The target is an acylphosphatase from Lentisphaerota.

Target sequence: MKIQYEAYLVKITGRVTGVGFRYCTRDFVGQFSEVRGYVRNVASGEVEVLLQGKKEHLDVILAWLAHGPSYARVDEIKINIIPLSDELGYFKIK

Starting nanobody, numbered sequentially rather than by an antibody scheme: QVQLVESGGGLVQAGGSLRLSCAASGFTVSDNPMYWYRQAPGKEREWVAAISGSSSYTRYADSVKGRFTISRDNAKNTVYLQMNSLKPEDTAVYYCNVQVLSYTQGSGNYWGQGTQVTVSA

Computed backbone of the complex, before any changes:
């Protein structure tokens, strides 16, 4: 089996600030100890998630991000593939 | 060109079942996250289910959990929504959605035209 590493920059808009989105994302991503990157609020109603790791793990996280925590409403999600980076730490809230 | 075509909707009595299909072209369903949404008249569109690209991870809205199942057939490049124990509040237009993973200008968020599901009491 060929292990494939990728990195994604994910932009999420909707009712996604003030609803625990960052904390729930960190907790969910934490199930995948090798995933690197961050989650941060960019503006009111906009969250950015940077994910780097095994594609198999990232695909699960992307499916989870379709809704996020129970009080969130995700109106749009945009995913861009980005270059891998050796400078990323373990997944954190920024 | 990315296209999504939903089918399988119809009129069904409460307690019945339907299977929706979303035939995809212009991308590979096993490489991209795929989603089902629905919209009832006068309401906002709501997320129903998600399936991961390269694995079998699935997630459901609380209102459909245990009754609906999302799946895919990679050979047919098609995603399904099996809907069991249908209720009148499931009445909606159901939409298939893909987040195509791309670094180029072909990336984006694509929607099908929807298929009507009507559940009678």
């Amino acid at each position: 089996m060929k292990i494939q590493y990728e990195a994604y920059l994910v932009k999420i808009t909707g009712r996604v600030t003030g609803v625990g989105f960052r904390y729930c994302t960190r907790d969910f991503v934490g199930q995948f100890s090798e995933v690197r990157g961050y989650v941060r609020n960019v503006a009111s109603g906009e969250v950015e998630v940077l994910l780097q790791g095994k594609k198999e793990h990232l695909d699960v996280i992307l499916a989870w991000l379709a809704h996020g925590p129970s009080y969130a409403r995700v109106d749009e999600i945009k995913i861009n593939i980005i270059p891998l980076s050796d400078e990323l730490g373990y997944f954190k809230i920024k | 060109q990315v296209q999504l075509v939903e089918s399988g909707g119809g009129l069904v009595q409460a307690g019945g079942s339907l299977r929706l299909s979303c035939a995809a072209s212009g991308f590979t369903v096993s490489d991209n996250p795929m989603y089902w949404y629905r919209q009832a008249p006068g309401k906002e569109r709501e997320w129903v289910a998600a399936i991961s690209g390269s694995s079998s991870y699935t997630r459901y809205a609380d209102s459909v959990k245990g009754r609906f199942t999302i799946s895919r057939d990679n050979a047919k490049n098609t995603v399904y929504l099996q809907m069991n124990s249908l209720k009148p509040e499931d009445t909606a237009v159901y939409y298939c959605n893909v987040q195509v993973l791309s670094y180029t200008q072909g990336s984006g968020n694509y929607w099908g035209q929807g298929t009507q599901v009507t559940v009678s009491a």

All structures and effects described here come from prediction, not measurement, and real binding may differ.

## Mutant 1

Problem: Is Gln99→Asn, in CDR3, predicted to make the nanobody a weaker binder?

Solution: No, predicted binding is about unchanged. Gln99 hydrogen-bonds to the backbone of target Ile77 and rests against target Ile79. The shorter Asn keeps both contacts, adds a bond to the Ile79 backbone and touches target Lys78. These extras bring no clear gain, so the starting design remains the current lead.

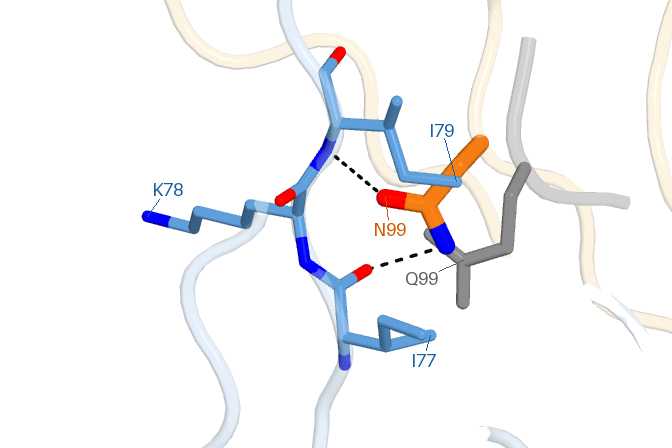
Gln99→Asn beside target Ile77, Lys78 and Ile79, with the old side chain gray, the new one orange and target residues blue. Dashes in these pictures mark polar contacts in a single prediction; the text counts only contacts that most of the models share.

## Mutant 2

Problem: Does predicted binding get worse or better with Gln105→Arg in CDR3?

Solution: Worse, most likely. Neither side chain holds a steady contact with the target, so the contacts do not explain the loss. The mutation is dropped.

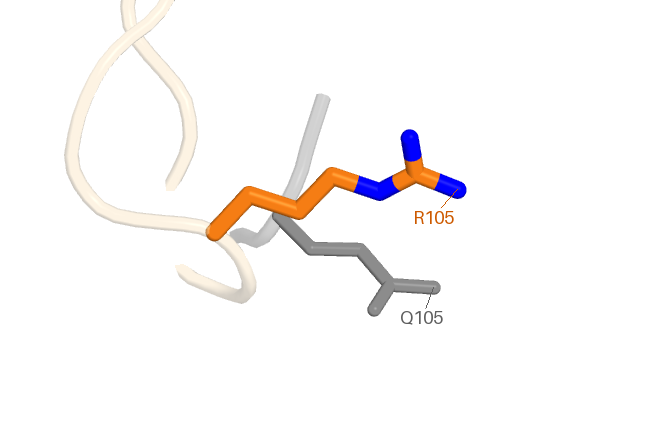
Gln105→Arg, with no target residue near enough to draw.

## Mutant 3

Problem: After Asp31→Ser, Asn32→Tyr and Pro33→Val in CDR1, plus Gln99→Asn, is the nanobody predicted to bind worse than the current lead?

Solution: No, it is predicted to bind better. Asp31 only grazes target Lys55, whereas Ser31 makes a backbone hydrogen bond to it. Pro33 touches just Leu62 on the target helix, while branched Val also reaches Asp59 and Ala63. Tyr32 has no steady partner, and binder Tyr57 loses target Phe28. Since Asn99 alone was neutral, CDR1 probably contributes, though no single mutation can be credited. All four carry forward.

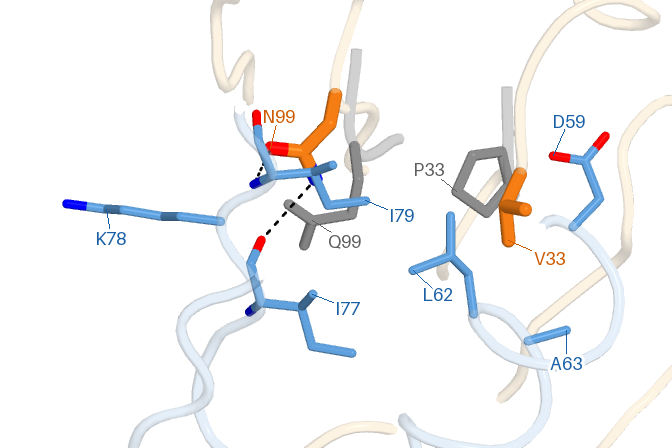
Gln99→Asn and Pro33→Val with target Asp59, Leu62, Ala63, Ile77, Lys78 and Ile79.

## Mutant 4

Problem: With Ala50→Tyr, Ser54→Met and Arg59→Gly in CDR2, plus Asn97→Tyr in CDR3, is less affinity expected than for the current lead?

Solution: Yes, far less is expected, and no reliable bound arrangement emerges. Binder Ala50 sits against target Ala63, where Tyr may not fit. Gly cannot reproduce Arg59's hydrogen bond to the target Trp64 backbone or its packing with Trp64 and His67. Binder Ser54 and Asn97 had little or no contact to lose. The set is discarded.

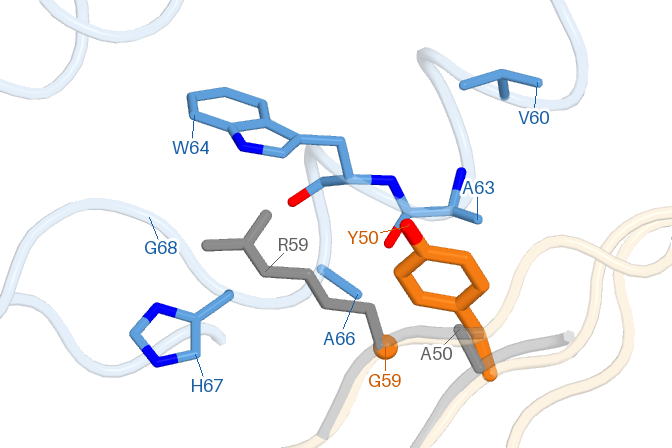
Arg59→Gly and Ala50→Tyr, laid onto the current lead's pose, near target Ala63, Trp64 and His67.

## Mutant 5

Problem: Good or bad for predicted binding: Tyr35→Trp, Tyr57→Val, Asn99→Phe and Leu101→Ser?

Solution: Very bad, with no dependable complex predicted. Trp35 lacks the hydroxyl that can bond to the target Leu62 backbone, and Phe99 has no polar group for the target Ile77 and Ile79 backbone. Val57 and Ser101 shrink side chains that cover hydrophobic target surface. Any of these could be responsible, and none is kept.

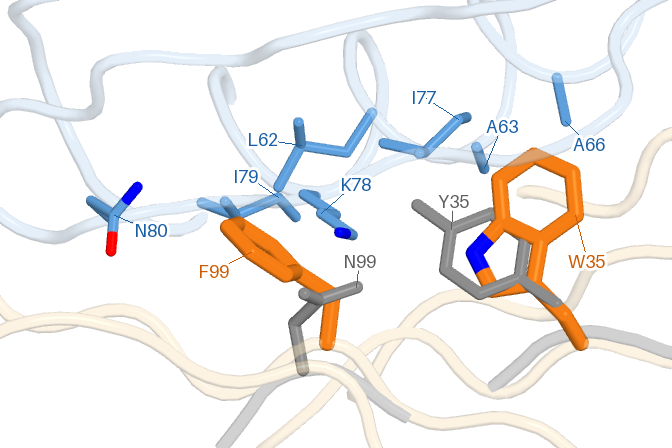
Tyr35→Trp and Asn99→Phe, placed on the current lead's pose, near target Leu62, Ala66, Ile77 and Ile79.

## Mutant 6

Problem: Classify predicted binding after Tyr35→Leu, Ser54→Phe, Asn97→Ile and Tyr103→Trp as increased, decreased or unchanged.

Solution: Decreased sharply, and the binder's placement becomes uncertain. Leu35 cannot supply Tyr's hydrogen bond to target Leu62. Trp103 enlarges a residue that lies on target Ile81 and bonds to the Ile82 backbone. The other two replace small polar residues that hardly engage the target. The cause cannot be isolated, and the current lead stands.

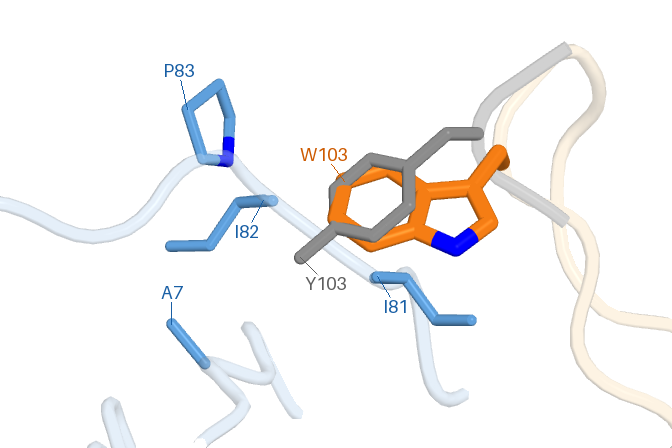
Tyr103→Trp with target Ala7, Ile81, Ile82 and Pro83.

## Mutant 7

Problem: Are Ser52→Val in CDR2 and Asn109→Arg in CDR3 predicted to weaken binding?

Solution: No, the prediction is a much stronger binder. Val52 keeps Ser's contact with target Asp59 and adds target Val60, a natural hydrophobic partner. Arg109 preserves Asn's hydrogen bond to the target Ile77 backbone, although binder Asn99 loses its own. A potentially repulsive approach between binder Glu44 and target Asp75 also disappears. Better packing and less repulsion may both help, and the pair carries forward.

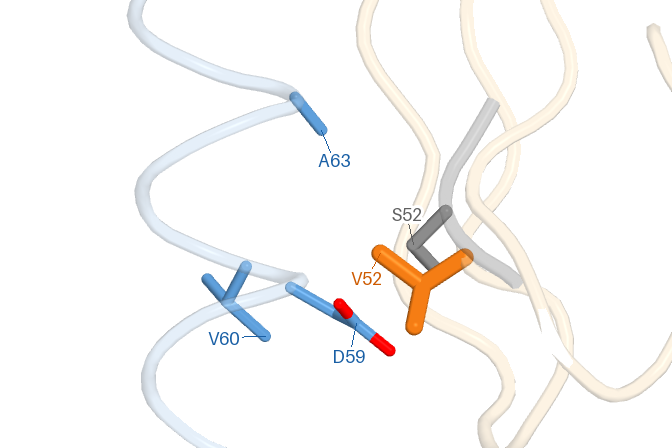
Ser52→Val with target Asp59, Val60 and Ala63.

## Mutant 8

Problem: Is binding expected to get worse or better with Asn99→His?

Solution: Better, most likely. Both residues lie against target Ile79. The flat His ring may fit that surface more snugly, but no new contact accounts for the gain. This mutant becomes the current lead.

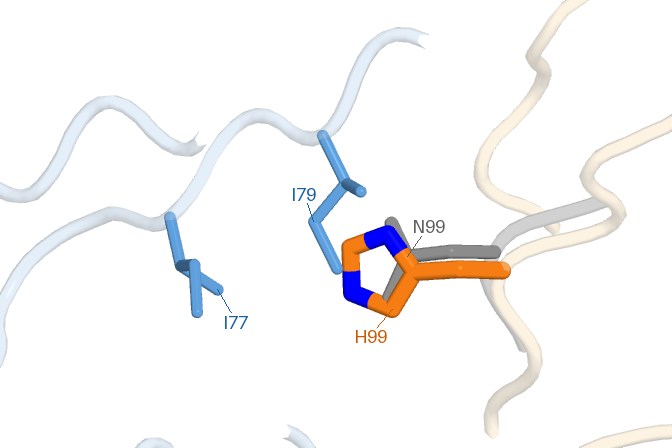
Asn99→His beside target Ile77 and Ile79.

## Mutant 9

Problem: After Tyr32→Asn and Val33→Pro, is the modelled binding worse than the current lead's?

Solution: Yes, it is modelled as worse. Restoring these starting residues removes Tyr32's glancing touch on target Lys55 and Val33's contact with target Ala63, which binder Tyr35 picks up. Binder Ser107 also loses its bond to the target Ile81 backbone. Tyr32 and Val33 appear useful as a pair and stay.

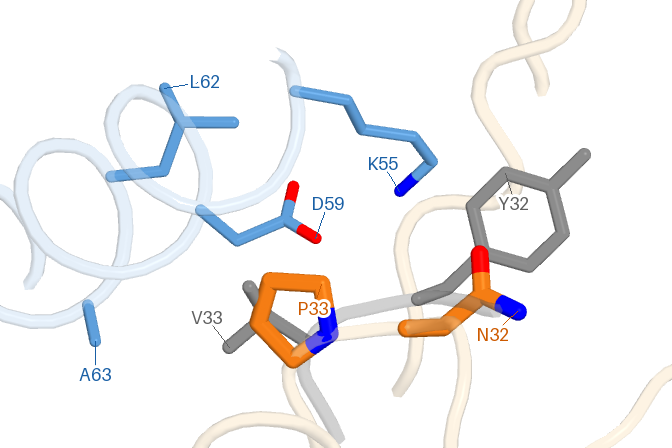
Val33→Pro and Tyr32→Asn with target Lys55, Asp59, Leu62 and Ala63.

## Mutant 10

Problem: Is the His99→Asn, Tyr103→Arg mutant predicted to retain less affinity than the current lead?

Solution: Yes, far less is predicted. Asn99 still touches target Ile79 but undoes an earlier gain. Arg103 holds neither Tyr's packing on target Ile81 nor its bond to the Ile82 backbone, and binder Ser107 loses its bond to Ile81. A flexible, charged chain probably suits this hydrophobic spot less than a ring does. Both mutations are dropped.

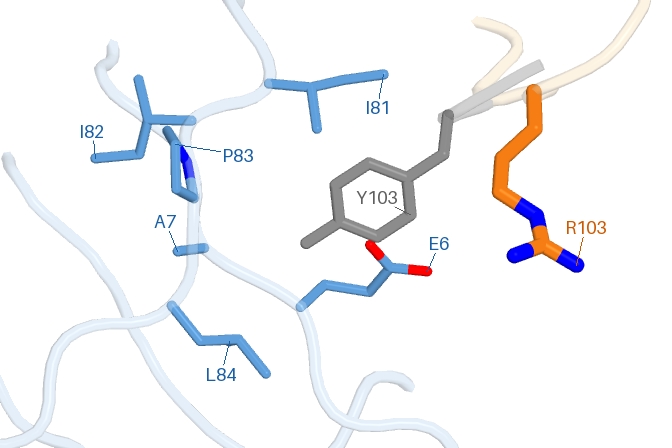
Tyr103→Arg with target Ile81, Ile82 and Pro83.

## Mutant 11

Problem: Good or bad for computed binding: Val52→Lys, Tyr57→Trp, Leu101→Trp and Ser107→Asn?

Solution: Very bad, with no trustworthy complex computed. Lys52 brings charge beside target Val60, though target Asp59 is also near. The Trp rings may crowd sites that Tyr57 and Leu101 already fill, and Asn107 may not match Ser's bonds to the target Ile79 and Ile81 backbone. None carries forward.

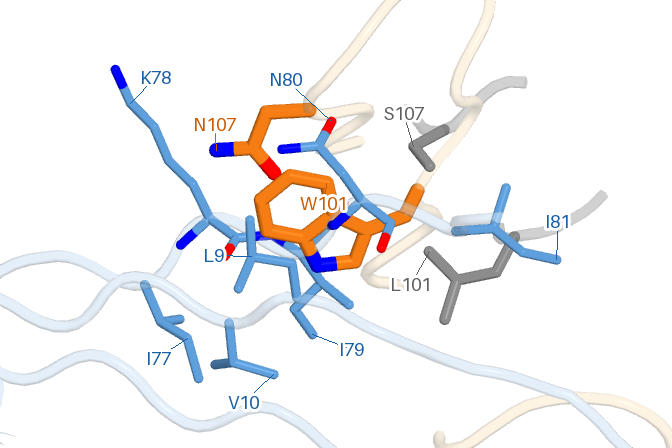
Leu101→Trp and Ser107→Asn, laid onto the current lead's pose, along target Ile79, Asn80 and Ile81.

## Mutant 12

Problem: Classify the predicted effect of Tyr35→Trp, Arg59→Gln, Leu101→Ile and Ser107→Leu on binding as increased, decreased or unchanged.

Solution: Greatly decreased. Trp35 still touches target Ala66 but loses the bond to Leu62. Gln59 trades bonds to the target Trp64 and Gly68 backbone for one to His67. Leu107 loses both of Ser's bonds, and binder Trp47, Ala50 and Tyr57 each shed a contact. Ile101 adds target Ile81, but the lost backbone bonds plausibly matter more. The current lead stands.

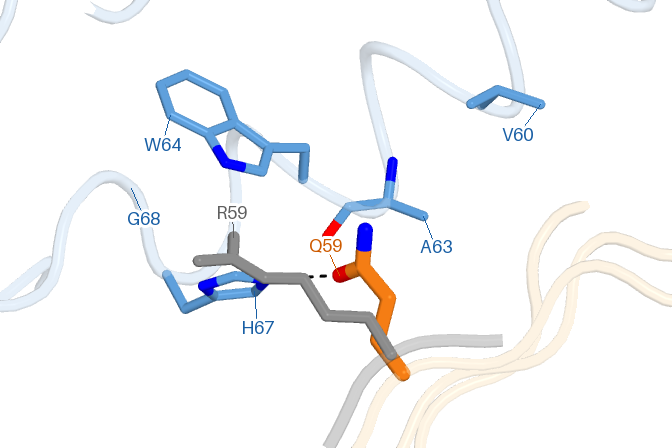
Arg59→Gln with target Ala63, Trp64, His67 and Gly68.

## Mutant 13

Problem: Are Tyr32→Lys, Tyr35→Phe, Tyr57→Ala and Arg59→Pro expected to make a weaker binder?

Solution: Yes, far weaker in the prediction, with no settled binding position. Lys32 puts a like charge near target Lys55, Phe35 lacks Tyr's hydroxyl, Ala57 removes a broad packing surface, and Pro59 cannot replace Arg's hydrogen bonds. Several likely losses coincide, and the set is discarded.

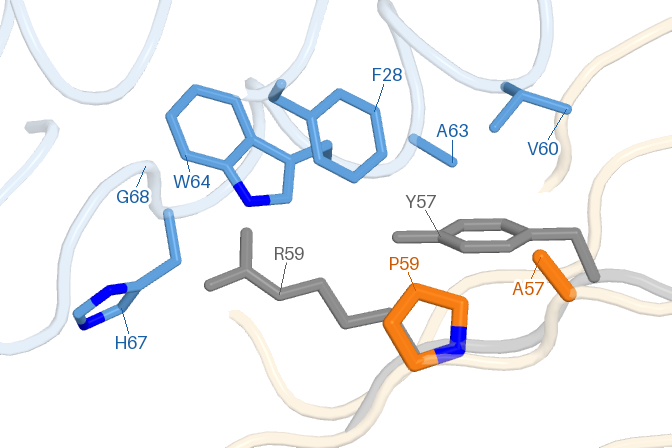
Arg59→Pro and Tyr57→Ala, placed on the current lead's pose, near target Phe28, Val60, Trp64 and Gly68.

## Mutant 14

Problem: Does predicted binding get worse or better with Tyr57→Leu in CDR2?

Solution: Much worse, most likely, as this one mutation leaves no credible complex. Tyr57 spans target Phe28, Val60 and Ala63. Leu is hydrophobic too, so the site seems to need Tyr's particular reach and flat shape. Tyr57 stays.

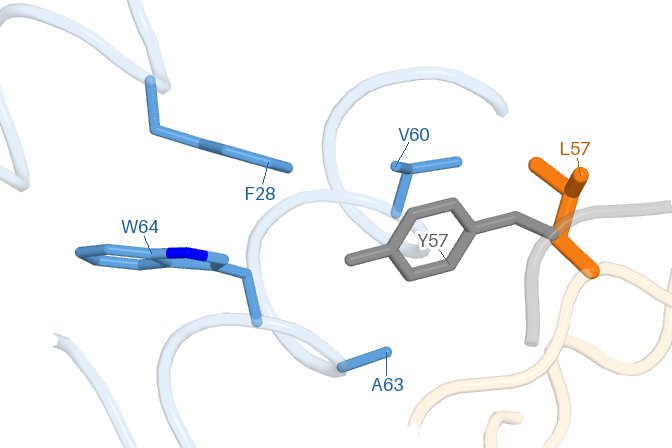
Tyr57→Leu with target Phe28, Val60, Ala63 and Trp64.

## Mutant 15

Problem: After Ser55→Ala and Tyr57→Arg, is the nanobody expected to bind worse than the current lead?

Solution: Yes, it is expected to bind far worse, and its placement is unreliable. Binder Ser55 only brushes target Val60, while Arg57 swaps the ring for a charge on a hydrophobic patch. Given the Leu57 result, losing Tyr is the likelier cause. Neither mutation is kept.

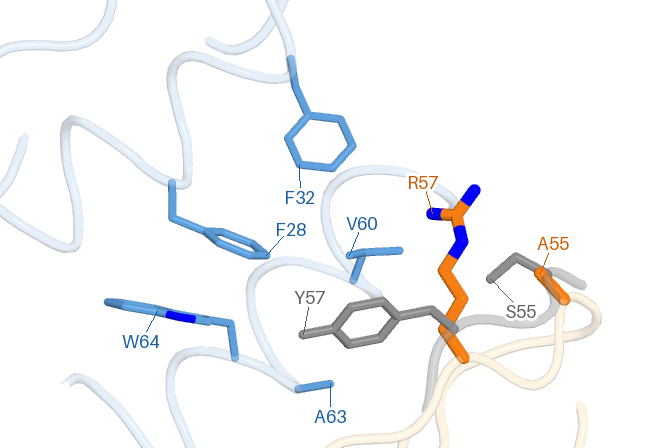
Tyr57→Arg and Ser55→Ala near target Phe28, Val60, Ala63 and Trp64.

## Mutant 16

Problem: Does the Tyr32→Thr, His99→Leu mutant have less predicted affinity than the current lead?

Solution: Yes, far less is predicted. Thr32 loses the faint contact with target Lys55. Leu99 still meets target Ile79, but binder Ser107 and Arg109 lose their bonds to the backbone of target Ile81 and Ile77, respectively. The pair may shift CDR3 along that strand, and it is dropped.

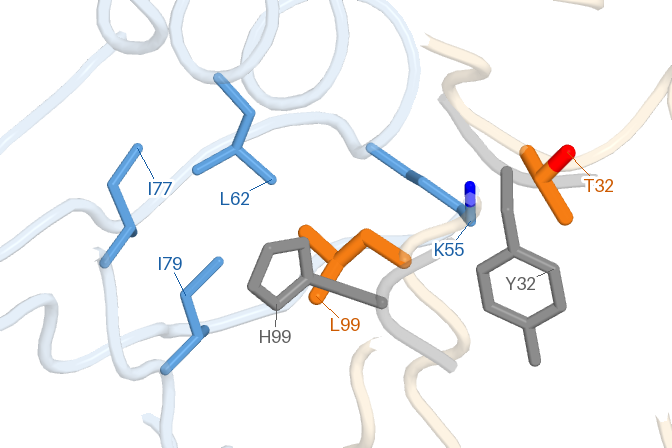
His99→Leu and Tyr32→Thr with target Lys55, Leu62, Ile77 and Ile79.

## Mutant 17

Problem: Good or bad for predicted binding: Leu101→Met in CDR3?

Solution: Neither good nor bad. Met keeps Leu's contacts with target Tyr8 and Ile79 and also reaches Ile81. The patch apparently accepts either medium-sized hydrophobic chain, and Leu101 stays.

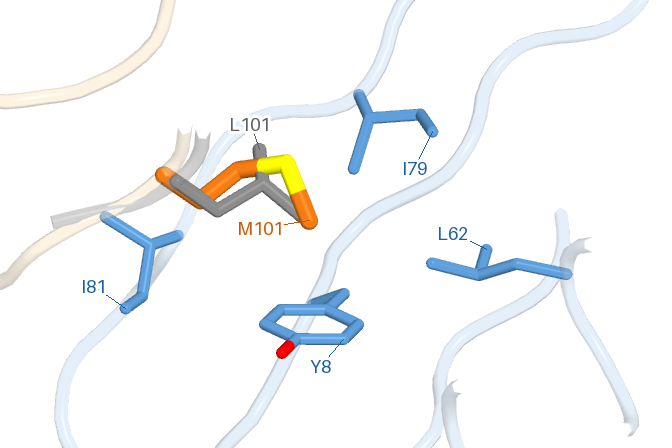
Leu101→Met with target Tyr8, Leu62, Ile79 and Ile81.

## Mutant 18

Problem: Classify expected binding after Tyr32→Arg, His99→Tyr, Ser107→Phe and Arg109→Leu as increased, decreased or unchanged.

Solution: Decreased steeply, with no convincing complex. Phe107 and Leu109 lack polar side chains for the target's Ile77 to Ile81 backbone. Tyr99 adds bulk there, and Arg32 brings positive charge near target Lys55. Their effects cannot be separated, and none is kept.

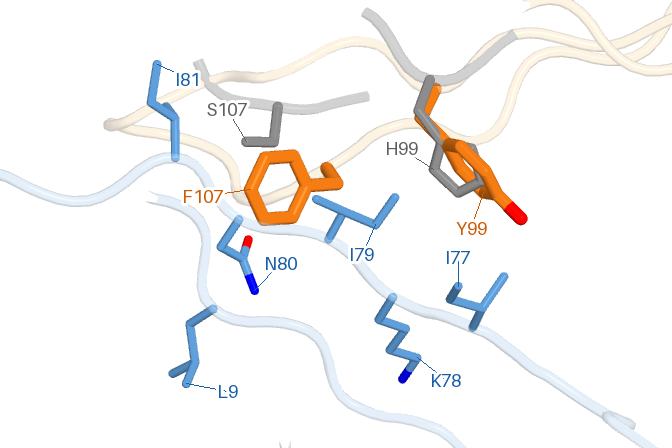
Ser107→Phe and His99→Tyr, laid onto the current lead's pose, along target Ile77, Ile79 and Ile81.

## What this target wants

The best design is mutant 8, predicted to bind far better than the start. It carries Asp31→Ser, Asn32→Tyr, Pro33→Val, Ser52→Val, Gln99→His and Asn109→Arg.

Final sequence: QVQLVESGGGLVQAGGSLRLSCAASGFTVSSYVMYWYRQAPGKEREWVAAIVGSSSYTRYADSVKGRFTISRDNAKNTVYLQMNSLKPEDTAVYYCNVHVLSYTQGSGRYWGQGTQVTVSA

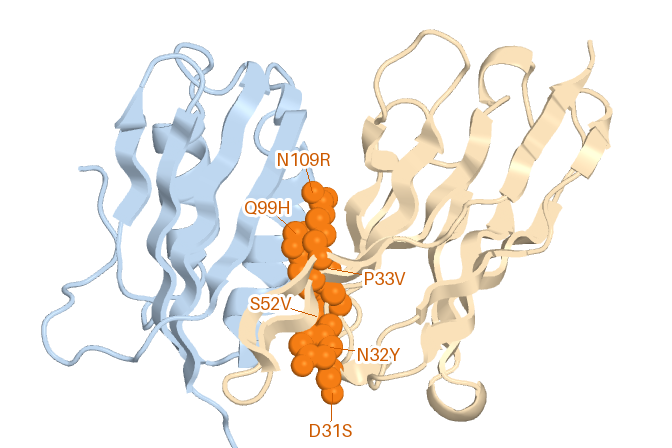
The final complex, with the target pale blue, the binder pale orange and side chains that differ from the start as orange spheres.

Along the target helix from Lys55 to His67, the predictions favor close packing, with binder Val33, Ala50 and Val52 as compact hydrophobic residues and Trp47 against target Ala66 and His67. Tyr57 has the clearest support, since replacing it with Leu alone disrupts the modelled complex. Binder Tyr35 and Arg59 add hydrogen bonds to the target backbone, and Ser31 bonds to target Lys55, with Tyr32 alongside.

Along the target strand from Ile77 to Ile81, they favor binder His99 over Asn, Leu or Met at 101, Tyr at 103, and polar Ser107 and Arg109 to bond with the backbone.

They argue against replacing Tyr57, swapping backbone-bonding residues for hydrophobic ones, and putting charge on hydrophobic patches, though the last two lessons rest on combined mutations. Extra contacts alone do not guarantee better predicted binding.